Client: The target is an isochorismatase-like domain-containing protein from Pseudomonas fluorescens.

Target sequence: MHQALPIIDIQPSFTPPQWLIDGTRTLIGTLPSAATVERHDESKTPFQKQLGWHPAPDDDSLIQADRIFIKHGYAPSPQTIEFLQSLKVERVLVCGLQTDTCCLAAGFALFGRREQRQPYPHCAAH

Starting minibinder: ELKEVDFILMPSSRKDENGEYLPIALRITPDKDKSDGDKYVYKVEAYGVPASDKERLKEIAKYLAKEFGVDDVKLKFL

The two are predicted to dock like this:
């Protein structure tokens, strides 16, 4: 079964537990991989207004994946989705932070219709 | 083509009494019984979700699915 590994926002600002960092690193050489990095830009994604907190504007991935994509929002960028879709895989294994926001958004971005409804899909962090 | 998305044992936003993140897992697959014609319906199987989080996760999953053009999502908590 062809598989890919998108890695969502495993970066210092989100203080990932060490077991997540270590576990993800053991997977990197086994599957085609793409890591996302949320770099804060309040004008694009108002984390401060919505959450009272934001990641660093110059944060970096703790995971050396095959590709690294910067994003400014809960969902992966279109470039990230296009890369994953280009791999023509049957299964995607997602790891990262947080399960009920950015990770879940990545899952539906991959299953949704190929045309996005909006340029930056919005995650409801209610 | 893409047949499933699995979230590998992932930290939730909640911690146990020792400060360790409580892990959960999800699997998203097409619901072939309900995806008739041009409708796209997906199942989400969620493992280890605390009872207090079930309604919130359901609401979030349905909201996100609609944002990406998925017609409906059925959640099953295991």
């Amino acid at each position: 079964m062809h598989q890919a590994l998108p890695i969502i926002d495993i970066q210092p600002s989100f203080t990932p537990p060490q077991w997540l960092i270590d576990g993800t690193r053991t997977l990197i050489g086994t599957l085609p991989s793409a890591a996302t990095v949320e770099r804060h830009d309040e004008s694009k994604t108002p984390f401060q207004k919505q959450l009272g907190w934001h990641p660093a504007p110059d944060d970096d991935s703790l995971i050396q994946a095959d590709r690294i994509f910067i994003k400014h929002g809960y969902a992966p960028s279109p470039q990230t989705i296009e890369f994953l879709q280009s791999l023509k895989v049957e299964r995607v294994l997602v790891c990262g932070l947080q399960t009920d926001t950015c990770c879940l958004a990545a899952g539906f971005a991959l299953f949704g219709r190929r045309e996005q409804r909006q340029p930056y899909p919005h995650c409801a962090a209610h | 083509e893409l047949k499933e998305v699995d979230f590998i044992l992932m930290p939730s936003s909640r911690k146990d009494e020792n400060g360790e993140y409580l892990p959960i897992a999800l699997r998203i697959t097409p619901d072939k019984d309900k995806s008739d014609g041009d409708k796209y319906v997906y199942k989400v199987e969620a493992y280890g979700v605390p009872a207090s989080d079930k309604e919130r996760l359901k609401e979030i999953a349905k909201y996100l699915a609609k944002e990406f053009g998925v017609d409906d999502v059925k959640l099953k908590f295991l």

Consultant: All structures and binding effects discussed here are computed predictions, not measurements.

Client: What do the binder changes F7Q and G69A do?

Consultant: The mutant is disfavored by the calculation, so the starting design remains the template. In the binder's first strand, F7 lies against target V94, C103 and L104; glutamine gives up L104 and hydrogen-bonds to the C103 backbone. Binder loop residue A69 gains a backbone hydrogen bond to target R113, while neighboring F68 loses its own. Either change could be responsible.

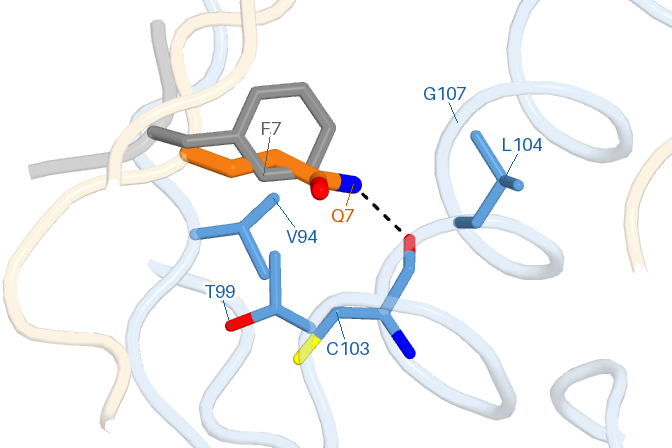
F7Q is shown with the old side chain gray, the new one orange, and target residues including V94, C103 and L104 blue. Only one of the repeated predictions is pictured each time, with dashes for its possible hydrogen bonds; the discussion ignores those that don't recur across predictions.

Client: What about L57A, L64F, E67D and G69M?

Consultant: This mutant is far inferior by the score. In the template's helix, L57 meets target D100 and L64 meets L104 and A105, while binder E67 and G69 only graze the target. The mutant cannot be placed reliably, so its contacts offer no explanation.

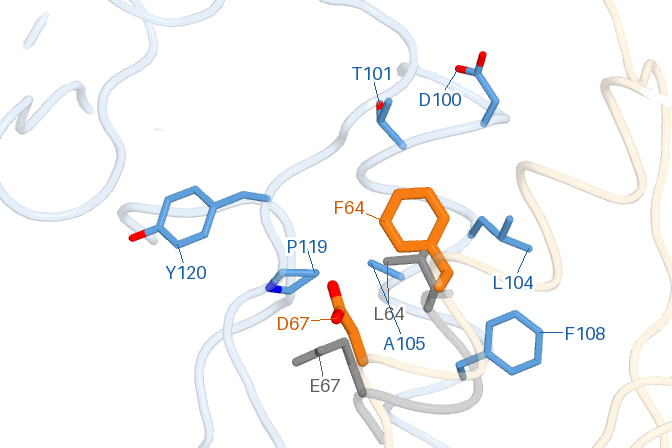
L64F and E67D are shown with target L104, A105, P119 and Y120.

Client: And Y21Q with A65M?

Consultant: The calculation disfavors the pair. Binder loop residue Y21 rests on target P17, which glutamine only brushes. Helix residue A65 sits against target F108, but methionine finds no lasting partner, and binder I28 loses F108 too. Poorer packing at either site may be the cost.

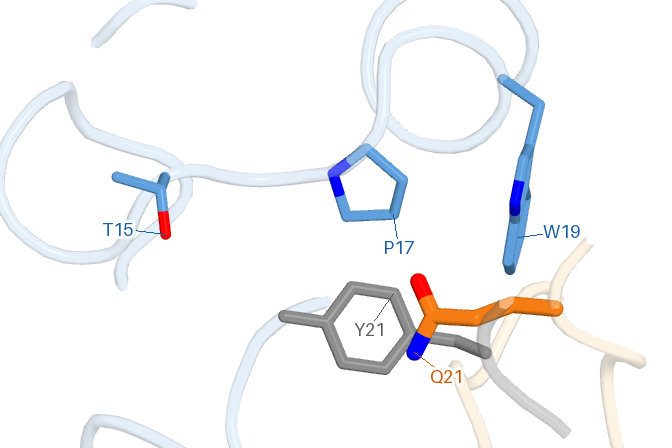
Y21Q is shown with target T15, P17 and W19.

Client: How does M10I fare?

Consultant: It is superior by the score and becomes the template. In the binder's second strand, methionine touches target C95, G96, T99 and C103. Isoleucine keeps only T99, but adjacent binder L9 gains a backbone hydrogen bond with target G96. Beta-branched side chains suit strands, so better backbone pairing may outweigh the lost packing.

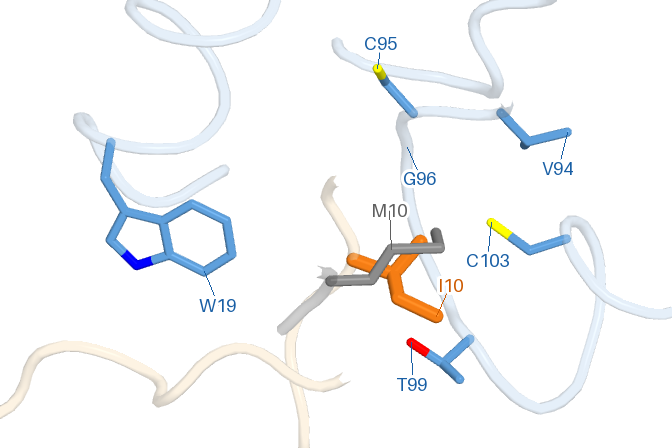
M10I is shown with target C95, G96, T99 and C103.

Client: What happens with V5I and I60S?

Consultant: The mutant is favored by the calculation, and both changes carry forward. In the binder's first strand, I5 keeps valine's contacts with target V92 and F111 and also reaches G107, perhaps filling that nonpolar patch better. In the helix, S60 touches target D100 as isoleucine does, and a small polar group may suit that acidic neighbor. Their contributions cannot be separated.

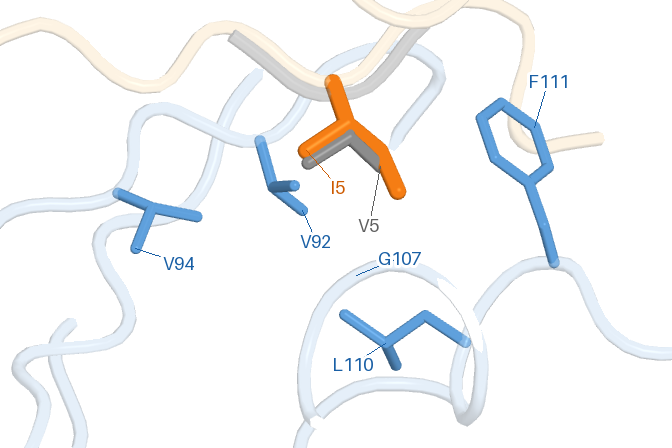
V5I is shown with target V92, G107 and F111.

Client: What about E1S, L9K, S13V and L64F?

Consultant: The combination is superior by the score and becomes the template. In the binder's second strand, K9 trades target W19 for L27, keeps G23 and C95, and adds backbone pairing with V94; lysine's long hydrocarbon stem can pack much as leucine does. Loop residue V13 reaches target D100, where serine has no steady partner. Binder F64 keeps leucine's contacts with target T101, L104 and A105, and position 1 stays peripheral. No single change can take the credit.

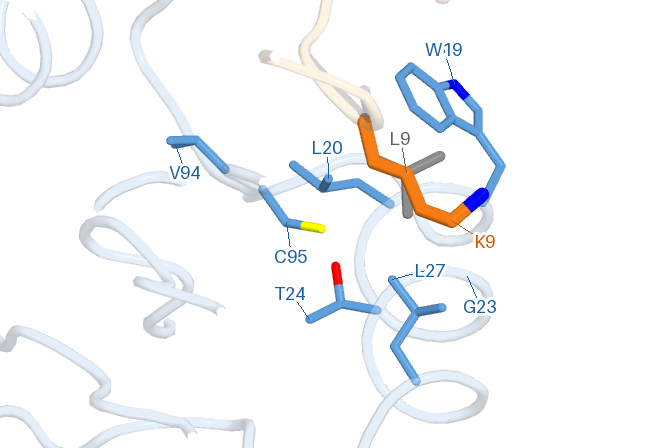
L9K is shown with target W19, G23, L27, V94 and C95.

Client: What does F7R do?

Consultant: It is strongly disfavored by the calculation. Binder F7 covers target V94 and C103, whereas arginine merely skims D100. The binder shifts, and its L2 leaves target R91, L110 and F111. A charged group probably suits this nonpolar site poorly, consistent with the mutant carrying polar F7Q.

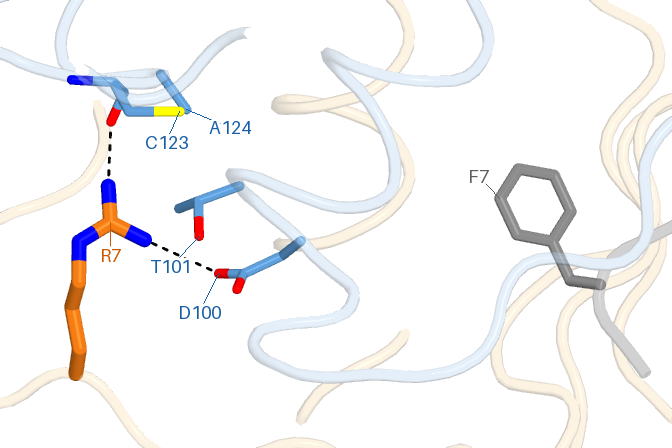
F7R is shown near target D100 and T101, with the old binder laid onto the new pose.

Client: And S1M with Y42F?

Consultant: They are about level by the score, so the template stays. Binder position 1 still hardly reaches target V89 and E90. In the fourth strand, F42 keeps tyrosine's contact with target F111 and adds F108, suggesting that the hydroxyl is dispensable.

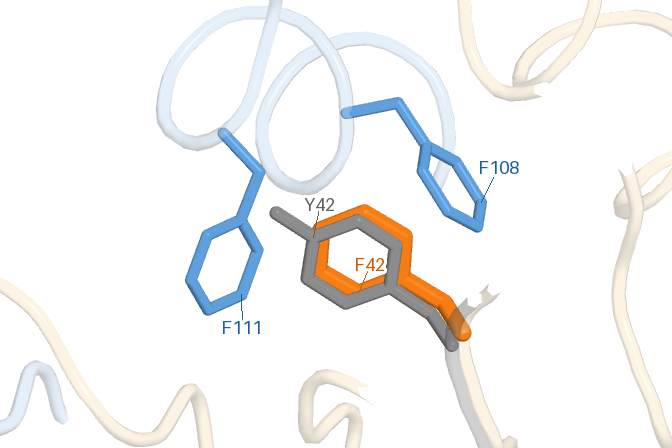
Y42F is shown with target F108 and F111.

Client: How do P23F and L26F fare?

Consultant: The calculation heavily disfavors them. In the template's third strand, P23 rests on target W19, and L26 lightly touches T99 and L104. No dependable arrangement emerges for the mutant, so crowding by the larger rings is only a guess.

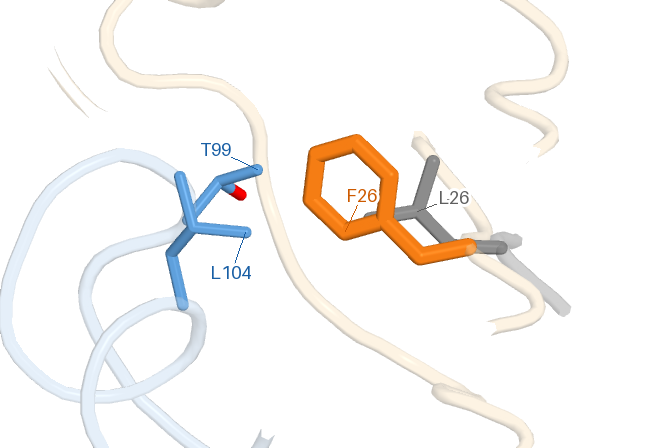
L26F is shown with target T99 and L104.

Client: What about P11N, P23M, E67N and G69Y?

Consultant: This mutant is far inferior by the score. Both binder prolines lie against target W19, P11 also engages L97 and T99, and binder E67 meets target Q118. Their replacements hold no steady contacts, while Y69, like glycine, only brushes target R113 and R114. The binder moves, possibly because the proline packing is gone.

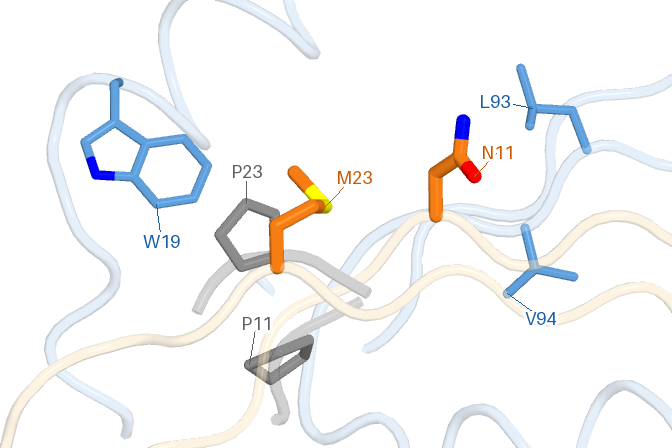
P11N and P23M are shown with target W19, L93 and V94, with the old binder laid onto the new pose.

Client: What happens with Y40E and G69Y?

Consultant: The calculation is roughly indifferent, and the template stays. In the binder's fourth strand, E40 replaces packing against target R113 with a salt bridge. Y69 now leans on target R114 and R117, but binder K66 and F68 lose backbone hydrogen bonds to that loop. Gains and losses may cancel, and G69Y alone seems unlikely to explain the previous mutant.

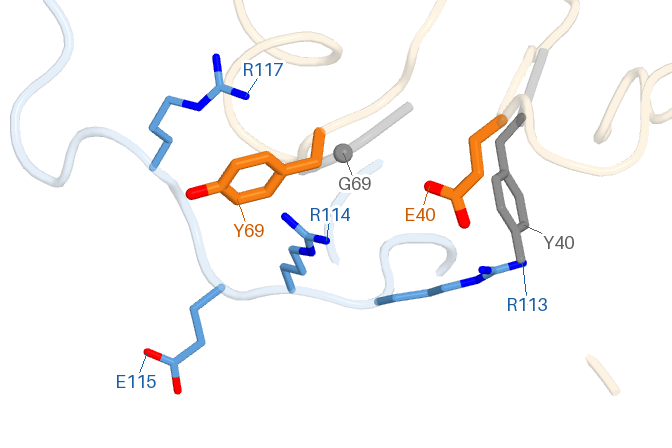
G69Y and Y40E are shown with target R113, R114 and R117.

Client: And P11L alone?

Consultant: It is strongly disfavored by the calculation. Proline, in the binder's second strand, nestles against target W19 and L97, with a backbone hydrogen bond to T99. Leucine instead touches target L93 and pairs with the V94 and G96 backbones, as the binder slides along the target strand. Proline lacks a backbone NH, so it may block this alternative pairing; the mutant carrying P11N also shifts.

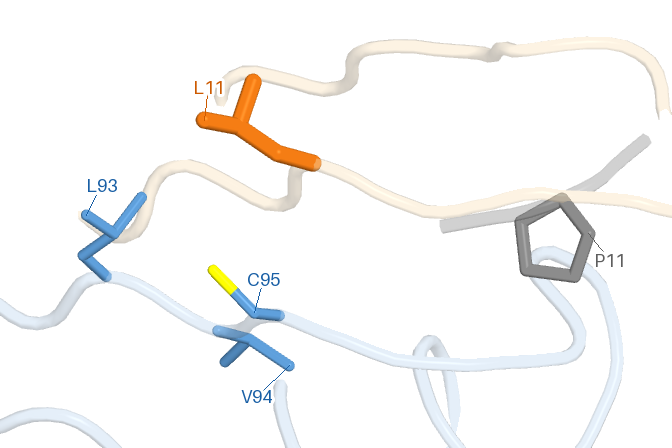
P11L is shown with target L93, V94 and C95, with the old binder laid onto the new pose.

Client: What about P23W, I28Y, R56V and S60N?

Consultant: The mutant is much inferior by the score. Binder W23 still meets target W19, and Y28 keeps F108 and F111 while adding a hydrogen bond to the L104 backbone. In the helix, N60 adds one to the target A124 backbone, but V56 forfeits arginine's salt bridge with target D100. Binder K9 also loses its pairing with target V94. These losses may outweigh the new bonds, though no change is isolated.

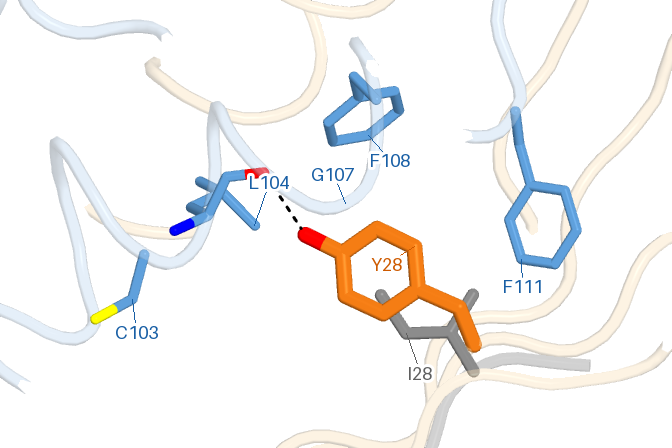
I28Y is shown with target L104, G107, F108 and F111.

Client: How does R14M fare?

Consultant: It is essentially tied by the score and is not kept. Neither side chain at this binder loop position makes lasting contact with the target, which probably explains the tolerance.

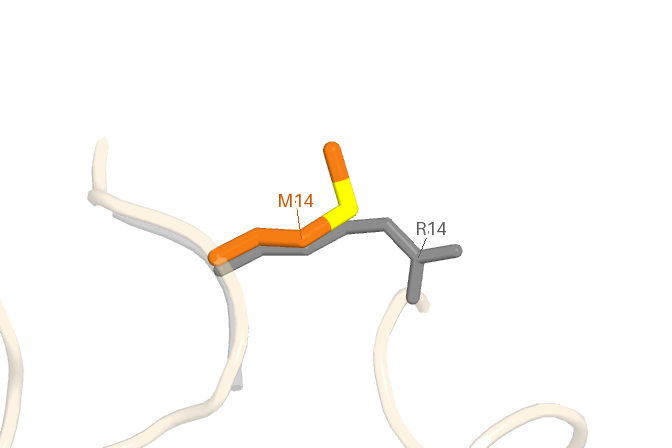
R14M is shown with no target residue close enough to draw.

Client: What does Y63F do?

Consultant: The calculation has no clear preference, so the template stands. The ring on the binder's helix moves from target C123 to Y120 and P121, and binder R56 loses its hydrogen bond to the target A124 backbone. It looks like an even exchange.

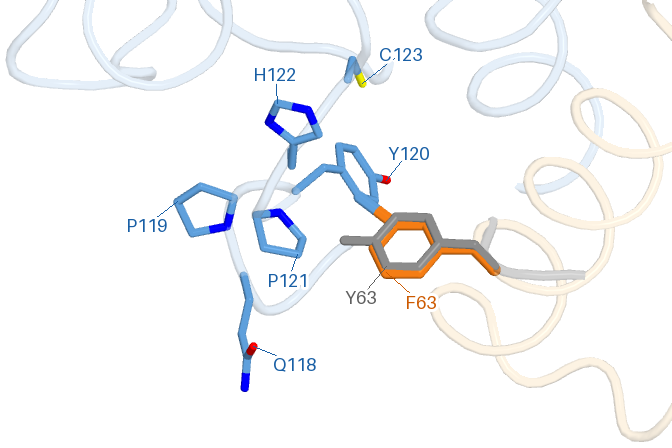
Y63F is shown with target Y120, P121 and C123.

Client: And I10S?

Consultant: It is far inferior by the score. Serine hydrogen-bonds to target T99 where isoleucine packs against it, and binder K3 and K9 lose packing with target E90 and L27, respectively. Alongside M10I, this suggests that the position prefers a nonpolar, beta-branched side chain to a small polar one.

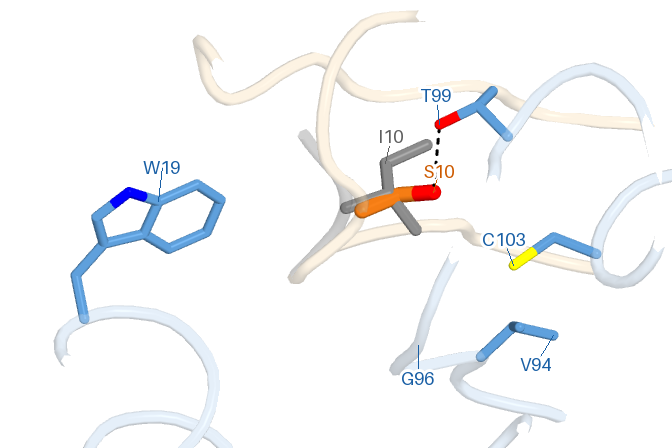
I10S is shown with target G96, T99 and C103.

Client: Which design is best overall?

Consultant: The template carrying E1S, V5I, L9K, M10I, S13V, I60S and L64F. It is far superior to the start by the score, and its interface is predicted with confidence.

Final sequence: SLKEIDFIKIPSVRKDENGEYLPIALRITPDKDKSDGDKYVYKVEAYGVPASDKERLKESAKYFAKEFGVDDVKLKFL

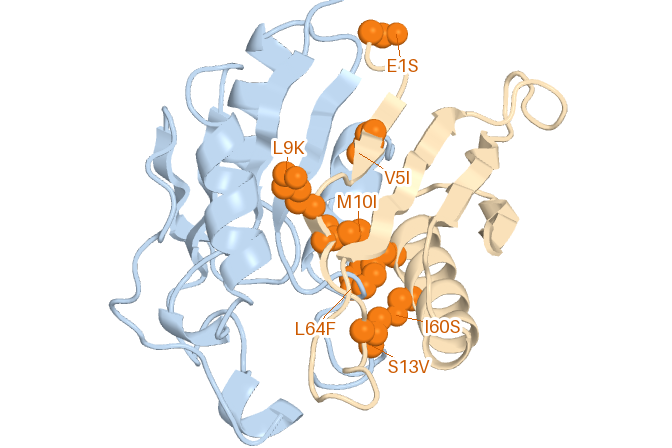
The final complex is shown with the target pale blue, the binder pale orange, and side chains that differ from the start as orange spheres.

Client: What does this target want from a binder?

Consultant: The predictions favor backbone pairing between binder residues 3 to 9 and target E90 to G96, with binder E4 and D6 forming salt bridges to target R91. Single changes give the clearest preferences: nonpolar F7 against target V94 and C103, branched I10 against T99, and P11 against W19 and L97.

Less directly, they favor nonpolar binder side chains such as I5, I28, F64 and F68 over the target helix from L104 to F111, P23 against target W19, and R56 and S60 beside target D100. Binder positions 1, 14, 40, 42 and 63 tolerate the changes tried.

The predictions argue against arginine at binder position 7, serine at 10 and replacing P11. Larger residues at 23 or 65 are also suspect, though they appear only in combinations. An added hydrogen bond is no assurance of better predicted binding when packing or strand alignment is lost.